# Single Edits to a Nanobody Against Universal Stress Protein F

## The chemical problem

The target is universal stress protein F from Enterobacterales. The site considered here is mostly nonpolar and aromatic, built from loops, two short strand segments and the faces of helices. Small alanines and serines leave shallow ground between larger tyrosines, prolines and isoleucines, and only a few charged residues interrupt it. A binder must therefore fill uneven, greasy ground closely while still satisfying the polar groups within it.

The binder is a nanobody, a single antibody domain that binds mainly through three loops, CDR1 to CDR3. Both chains are numbered sequentially from their first residue, not by an antibody scheme.

Target sequence: MSKKILVPVDISEPELAQQVIPHVEGYAKQDDATIHFLAVIPDYTYFSAYGLGYTSIAPDAGEREAAAMGSLSEIIMKFSLPEDRVEKHVLSGTPKDHILQLAEDIDADVIILASHRPSMSTYLLGSNAAAVVRHAKCSVLVVR

Starting nanobody sequence: EVQLVESGGGLVQAGGSLRLSCVASGITDYIPLMAWYRQPPGNERDWVATILIVIQFYADSVKGRFTVSRDNAKNTLYLQMNSLEPEDTATYYCWDGDNNIWGQGTLVTVSS

Folding the sequences together gives this model.
Amino acid sequence: MSKKILVPVDISEPELAQQVIPHVEGYAKQDDATIHFLAVIPDYTYFSAYGLGYTSIAPDAGEREAAAMGSLSEIIMKFSLPEDRVEKHVLSGTPKDHILQLAEDIDADVIILASHRPSMSTYLLGSNAAAVVRHAKCSVLVVR
Amino acid sequence: EVQLVESGGGLVQAGGSLRLSCVASGITDYIPLMAWYRQPPGNERDWVATILIVIQFYADSVKGRFTVSRDNAKNTLYLQMNSLEPEDTATYYCWDGDNNIWGQGTLVTVSS
Repeated sequence: MSKKILVPVDISEPELAQQVIPHVEGYAKQDDATIHFLAVIPDYTYFSAYGLGYTSIAPDAGEREAAAMGSLSEIIMKFSLPEDRVEKHVLSGTPKDHILQLAEDIDADVIILASHRPSMSTYLLGSNAAAVVRHAKCSVLVVR
Repeated sequence: EVQLVESGGGLVQAGGSLRLSCVASGITDYIPLMAWYRQPPGNERDWVATILIVIQFYADSVKGRFTVSRDNAKNTLYLQMNSLEPEDTATYYCWDGDNNIWGQGTLVTVSS
């Protein structure tokens, strides 16, 4: 049975993904693993942006998800992986919750996270990574 | 509590440029969704531009002329407005989409 690797990607830091490339490619080559890439974006779908009544949040949820999939796909292109070993996921909501849920849903063998200095300037911030390390039911590899 | 304060509005001649700033204070986490809206005199508030994480979106009426950006170190959202037209006259509002919080607005007047 092939291994399943979850790779959460911070699309605000596309260069950070480069740190995990050797590890991800190693799993794909040595273990014939399927690599699941995940980008999480906020879910904000209900209330008027004007505060005066109901209107669609612009751009709409579909446009936001499509743009995030485009950004994710550009980052994935940095990896040398067979197309049949890559699964791409864009989910809306809280990063830590979706990372943990997807890891369970795919029965992931490992979650691979890139790490850098904690900062308010990045989207996939250390608090999400810390929660993933604390609560994951599989191994978590944090690459520096 | 997140608070937003816009600045940089003023009077400008058609064809000119302005840069609006929106400083966020009271934040404890990264704000992934922020936007600019505008309310022309006597009209409803219209969407102008959104930044989602690092991805930029624009209303058709401002594409190619306006650029939204952010400096997370300063907790500041910017709107660079070039090639301004009289139809761009409005009060411009910054919006925090994650907390649903608005700024007080900054007036931009574009004269013929």

In the starting model, binder residues Y30, P32 and L33 (CDR1) lie over target residues P42, Y44 and S121 to Y123. CDR2 supplies T50, L52, I53, V54, I55 and F57, which run from target I11 and S12 across to P59 and A67. W95 (CDR3) meets target Y44 and I57, and framework residue W47 covers A58 and P59.

All structures and binding outcomes below are computed from predicted interfaces; none has been measured. Each mutant is compared with the parent sequence, meaning the best design so far, and an edit is carried forward only when its mutant is predicted to bind better.

## I53→Y

Binder residue I53 sits in CDR2, where its nonpolar side chain contacts target I11, S12 and Y123. The edit replaces it with a larger aromatic residue that carries a hydroxyl group.

In the I53→Y variant, the interaction with the target is predicted to be weakened, so the parent sequence keeps I53. Y53 still meets I11 and S12, adds I41, P42 and L124, and hydrogen-bonds to the backbone of V40, but it gives up Y123. The added contacts do not explain the loss; the bulkier ring may simply fit less well.

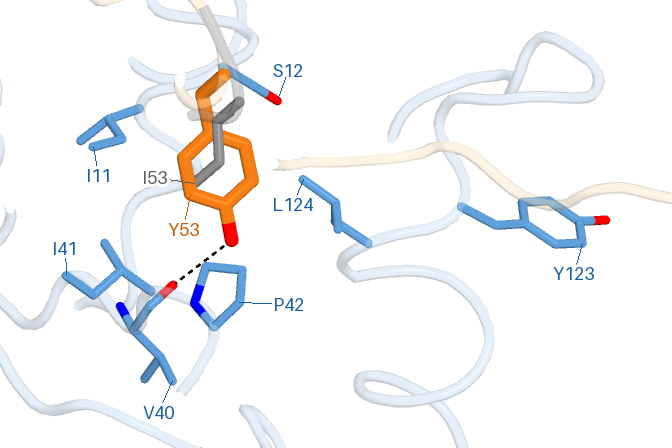
Close-up of I53→Y with the old side chain in gray, the new one in orange, and target residues I11, S12, V40, I41, P42, Y123 and L124 in blue. Each close-up shows one of several predicted models, with close polar atoms joined by dashes; the text counts only contacts that most of the models share.

## N100→D

N100 lies in CDR3 and only grazes target F47. The edit keeps the side chain about the same size but gives it a negative charge.

N100→D is predicted to be binding-neutral, and the parent sequence is unchanged. D100 rests more firmly against F47. That contact brings no predicted benefit, perhaps because a charged group gains little from an aromatic, nonpolar neighbor.

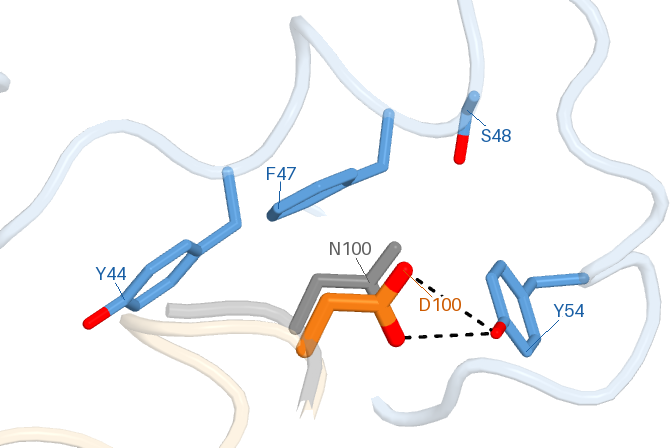
Close-up of N100→D with target residues Y44, F47, S48 and Y54.

## I55→V

I55, in CDR2, places its side chain against the small target residues A67 and A68. Valine is also nonpolar and branched, but slightly smaller.

I55→V is evaluated for its effect on binding to the target, and the predicted call is strongly unfavorable. The parent sequence retains I55. The model does not place V55 reliably, so its contacts cannot be compared. A plausible reading is that the smaller side chain fills the space over the two alanines less completely.

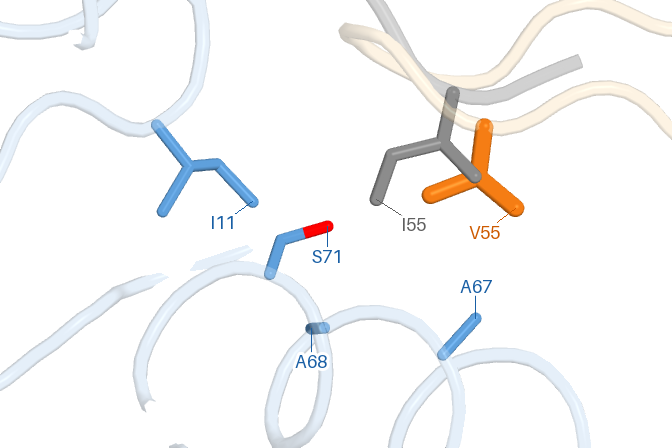
Close-up of I55→V with target residues I11, A67, A68 and S71.

## N100→P

This edit returns to CDR3 position 100, where N100 makes only slight contact with F47. Proline removes the polar amide and restricts the backbone.

Against the target, the N100→P variant is predicted to perform better than the parent sequence, and P100 is carried forward. P100 itself merely brushes G51, but binder residues Y37 and W102 now both contact target L52. The benefit therefore seems indirect: a stiffer loop may help these neighbors settle against the target.

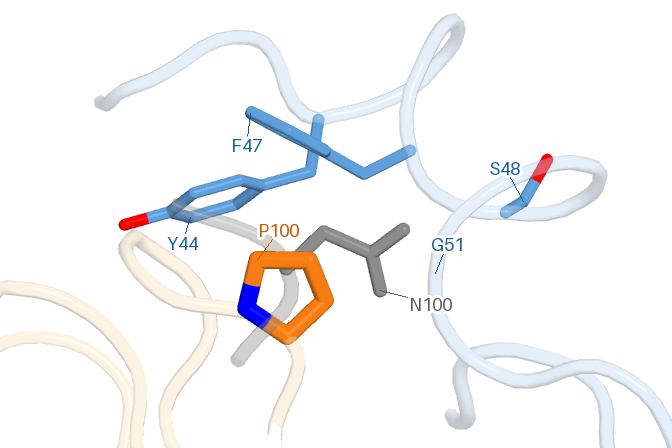
Close-up of N100→P with target residues Y44, F47, S48 and G51.

## V54→T

V54 sits in CDR2 and contacts target S12. Threonine has nearly the same size and shape, with a hydroxyl in place of one methyl group.

In the V54→T variant, the interaction with the target is predicted to be preserved; V54 stays in the parent sequence. T54 keeps the contact with S12, although neighboring I55 no longer reaches I11. The similar size of the two side chains probably accounts for the small effect, and the added polarity is tolerated beside a serine.

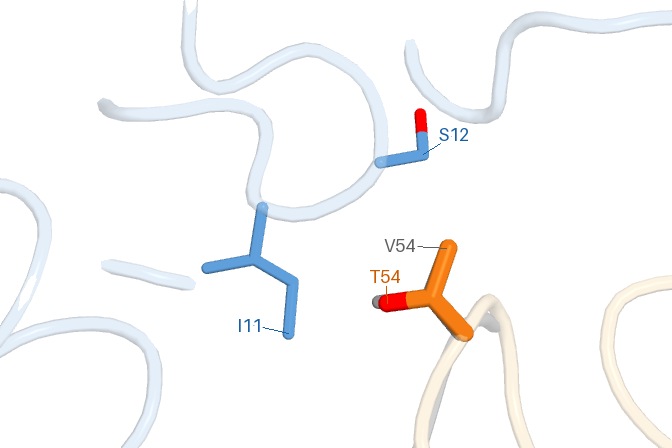
Close-up of V54→T with target residues I11 and S12.

## T50→V

T50, at the start of CDR2, hydrogen-bonds through its side chain to the backbone of target A58 and also contacts P59. Valine matches its size but has no hydroxyl.

T50→V is predicted to be a loss for binding, and T50 remains. V50 still touches P59, but the hydrogen bond to A58 is gone. Contacts from Y30 and N72 to S121, and from Y37 to L52, also disappear. The missing polar partner is a likely contributor, though the wider changes prevent a clean assignment.

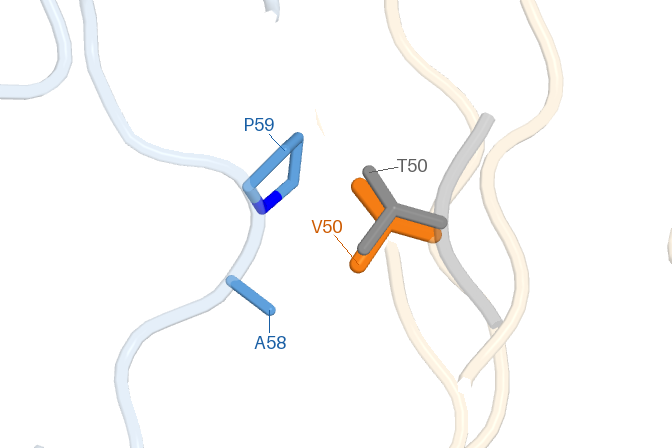
Close-up of T50→V with target residues A58 and P59.

## Y30→R

Y30, in CDR1, lies across target residues M120, S121, T122 and Y123. The edit exchanges its aromatic ring for a long, positively charged side chain.

Y30→R is evaluated for its effect on binding to the target, and the predicted call is neutral. The parent sequence is unchanged. R30 holds no steady contact with the target, and two neighboring contacts, I55 to I11 and N72 to S121, are lost as well. That so much contact can vanish without a predicted penalty suggests that this edge contributes little.

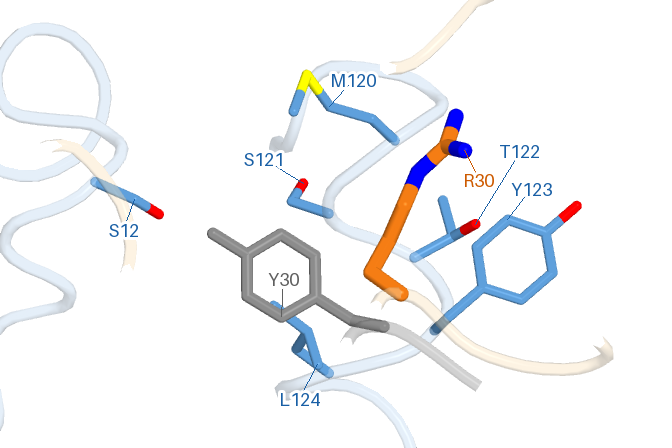
Close-up of Y30→R with target residues S12, M120, S121, T122, Y123 and L124.

## L33→W

L33, also in CDR1, contacts target Y44 and forms a backbone hydrogen bond to it. Tryptophan offers a much larger aromatic surface at this more central position.

Against the target, the L33→W variant is predicted to perform better than the parent sequence, so W33 joins P100 in the new parent. W33 spans P42, Y44, I57 and R64, and I53 gains contact with P42. The backbone hydrogen bond to Y44 is no longer seen, and W95 loses I57. The broad aromatic surface probably outweighs these losses by covering more of the nonpolar ground.

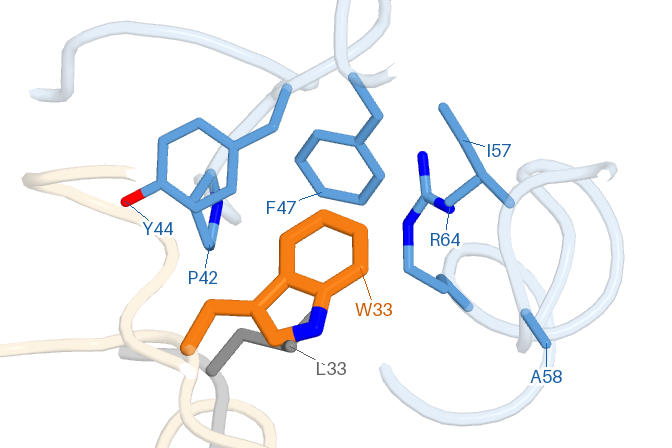
Close-up of L33→W with target residues P42, Y44, F47, I57, A58 and R64.

## P100→R

In the current parent sequence, P100 contacts target Y50. This edit swaps the compact, rigid residue for a long, flexible and positively charged one.

In the P100→R variant, the interaction with the target is predicted to be weakened, and P100 stays. R100 still contacts Y50, but W33 loses I57 and R64, and the hydrogen bond from binder D98 to target Y44 disappears. Losing proline's rigidity may disturb the surrounding loop, which would also fit the earlier gain from N100→P.

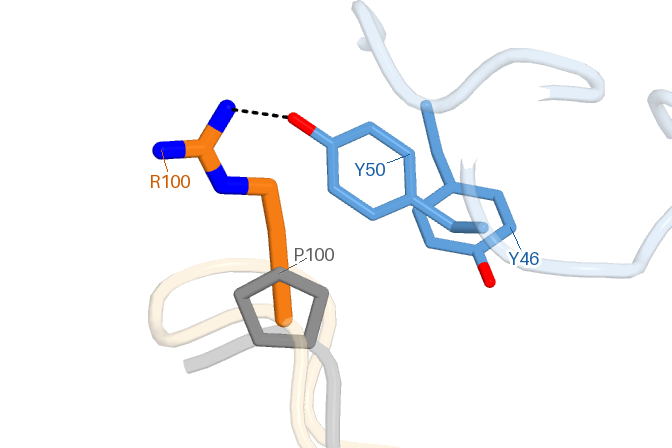
Close-up of P100→R with target residues Y46 and Y50.

## I53→T

With W33 in place, I53 contacts I11, S12, I41, P42 and Y123 on the target. Threonine is smaller and brings a hydroxyl into this largely nonpolar setting.

I53→T is predicted to be a large loss for binding, and I53 is retained. T53 keeps only P42. Y30 also loses Y123, and W33 loses P42. The likely cause is that a smaller, more polar side chain cannot replace isoleucine's nonpolar contacts.

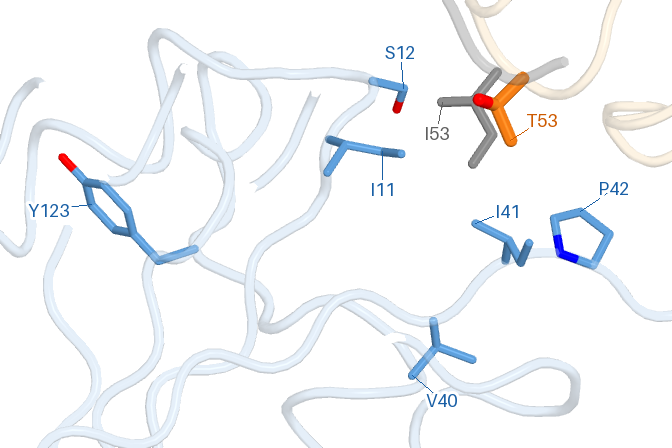
Close-up of I53→T with target residues I11, S12, V40, I41, P42 and Y123.

## I53→F

The same five target residues surround I53 here. Phenylalanine keeps the side chain nonpolar but replaces its branched shape with an aromatic ring.

I53→F is evaluated for its effect on binding to the target, and the predicted call is unfavorable. I53 remains in the parent sequence. F53 touches all five of the same residues, while I55 loses A68. Contacts at position 53 therefore do not explain the result, though the ring's greater size may disturb the fit nearby.

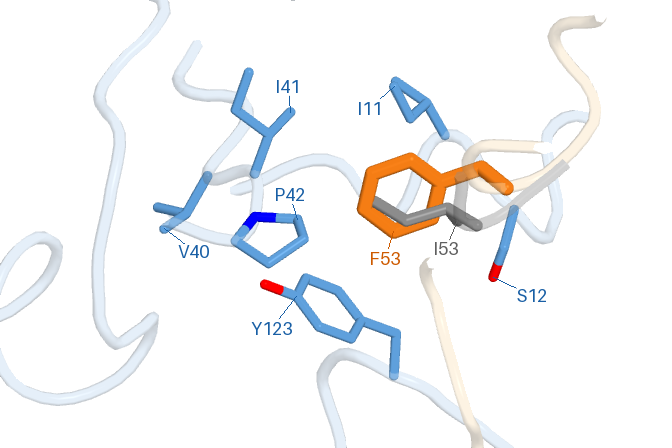
Close-up of I53→F with target residues I11, S12, V40, I41, P42 and Y123.

## I53→W

Tryptophan is the largest side chain placed at this position, again replacing an isoleucine that touches I11, S12, I41, P42 and Y123.

Against the target, the I53→W variant is predicted to perform far worse than the parent sequence, which keeps I53. W53 gains V40 but loses Y123. Elsewhere, I55 loses A68, F57 loses R64, and D98 loses its hydrogen bond to Y44. Excess bulk is the probable problem, since the disruption extends well beyond the edited residue.

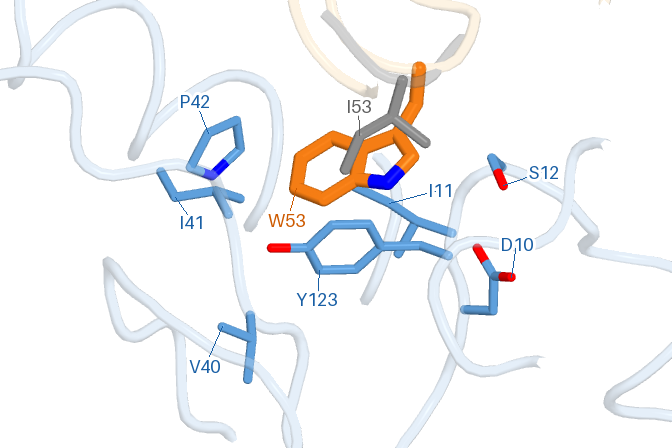
Close-up of I53→W with target residues D10, I11, S12, V40, I41, P42 and Y123.

## D29→K

D29 is a CDR1 residue with no steady contact to the target. The edit reverses its charge from negative to positive.

In the D29→K variant, the interaction with the target is predicted to be preserved, and D29 stays. K29 only skims M120. A residue this far out on the interface probably has little influence, whichever charge it carries.

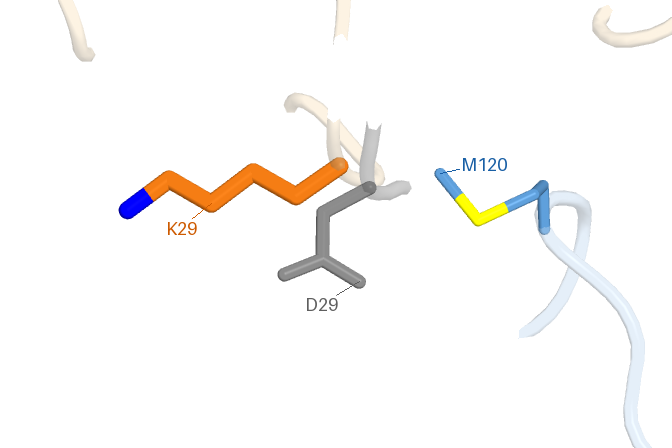
Close-up of D29→K with target residue M120.

## I53→V

Valine is the closest relative of isoleucine tried at position 53: nonpolar and branched, but slightly smaller. The parent side chain still contacts I11, S12, I41, P42 and Y123.

I53→V is predicted to be a loss for binding, and the parent sequence is unchanged. V53 keeps four of the five contacts and misses I41. P32 gains Y44 and W102 gains G51, but neither appears to compensate. The reduced nonpolar bulk is the likely reason.

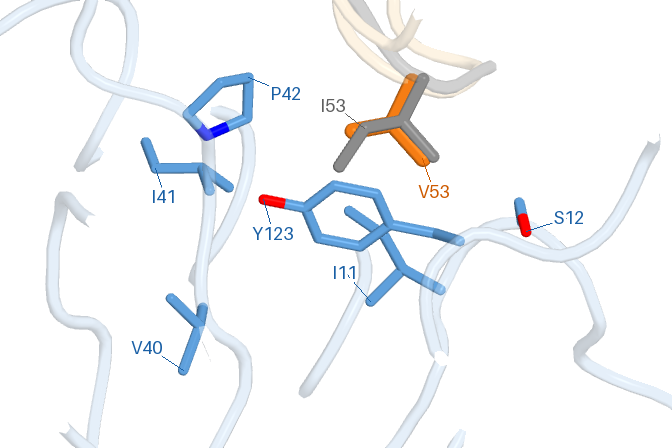
Close-up of I53→V with target residues I11, S12, V40, I41, P42 and Y123.

## G97→A

G97 lies in CDR3 and makes only marginal contact with target Y44. Alanine adds a single methyl group and reduces the backbone's flexibility.

G97→A is evaluated for its effect on binding to the target, and the predicted call is favorable; A97 is carried forward with P100 and W33. The backbone of A97 hydrogen-bonds to S48, W95 also contacts S48, and W33 reaches D43. The D98 hydrogen bond to Y44 is lost. A less flexible loop may favor the new arrangement.

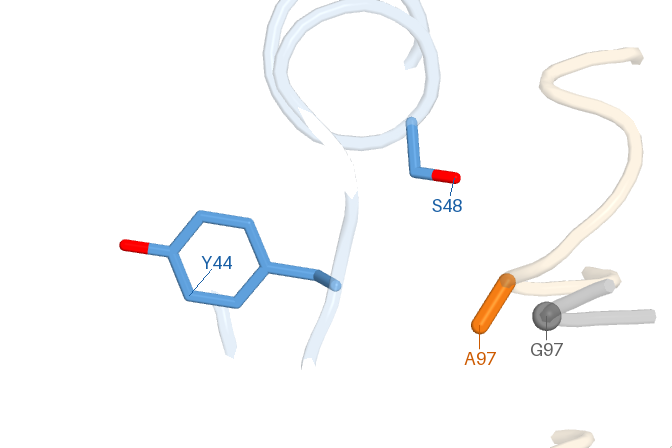
Close-up of G97→A with target residues Y44 and S48.

## P32→A

P32, in CDR1, contacts target P42 and Y123. Alanine is smaller and lacks proline's ring.

Against the target, the P32→A variant is predicted to perform on par with the parent sequence, so P32 is kept. A32 still touches both P42 and Y123, which may be why the smaller side chain costs little. The hydrogen bond from T50 to the backbone of A58 is absent from this model, yet no penalty is predicted.

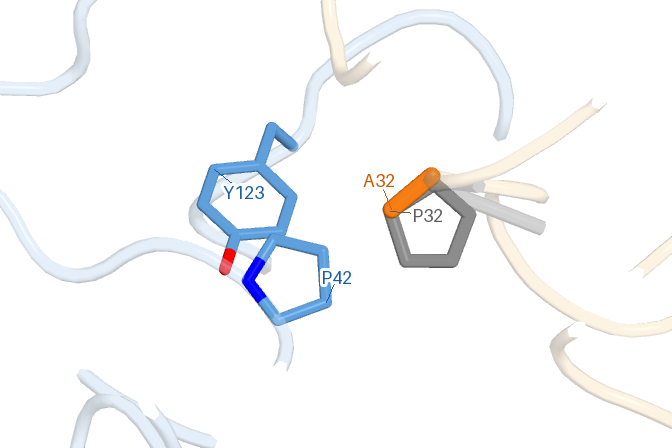
Close-up of P32→A with target residues P42 and Y123.

## The final design

The best design overall combines N100→P, L33→W and G97→A. It is predicted to bind far better than the starting nanobody, although confidence in its modelled interface is only moderate.

Final nanobody sequence: EVQLVESGGGLVQAGGSLRLSCVASGITDYIPWMAWYRQPPGNERDWVATILIVIQFYADSVKGRFTVSRDNAKNTLYLQMNSLEPEDTATYYCWDADNPIWGQGTLVTVSS

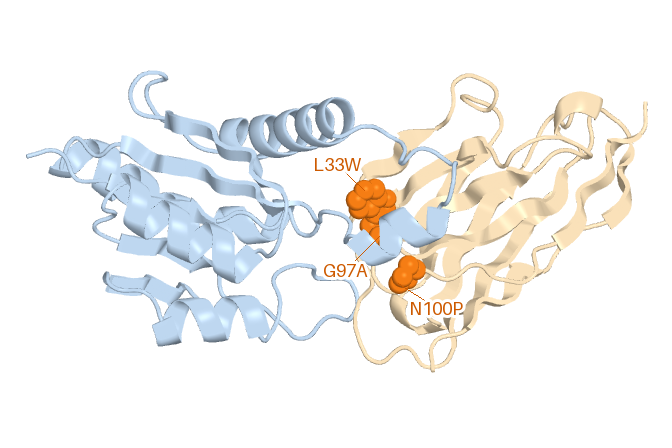
The whole final complex, with the target in pale blue, the binder in pale orange, and the side chains that differ from the start as orange spheres.

## What this target wants from a binder

The predictions favor a nonpolar core in CDR2. Position 53 calls for isoleucine: smaller valine and threonine, and larger phenylalanine, tyrosine and tryptophan, are all predicted to be worse. Position 55 also favors isoleucine over valine, although the poorly placed valine leaves the reason uncertain.

Position 33 favors a broad aromatic side chain that can reach across P42, Y44, I57 and R64. This preference is local, since the same tryptophan at position 53 is strongly disfavored. In CDR3, proline at 100 and alanine at 97 are preferred to the residues they replace, perhaps because they steady the loop. At position 100, arginine is worse than proline, while aspartate merely matches asparagine.

Threonine at position 50 is favored over valine, consistent with a useful hydrogen bond to A58. That bond may not be decisive, because the P32→A model lacks it without a predicted loss. Positions 29, 30, 32 and 54 tolerate the single edits tried there. W47, L52, F57 and W95 also make contacts in the final model, but their importance remains untested.

Overall, the predictions favor preserving the isoleucines of CDR2, placing aromatic breadth at position 33, and keeping CDR3 compact. They advise against polar or poorly sized replacements at position 53, trimming position 55, and a long charged side chain at position 100.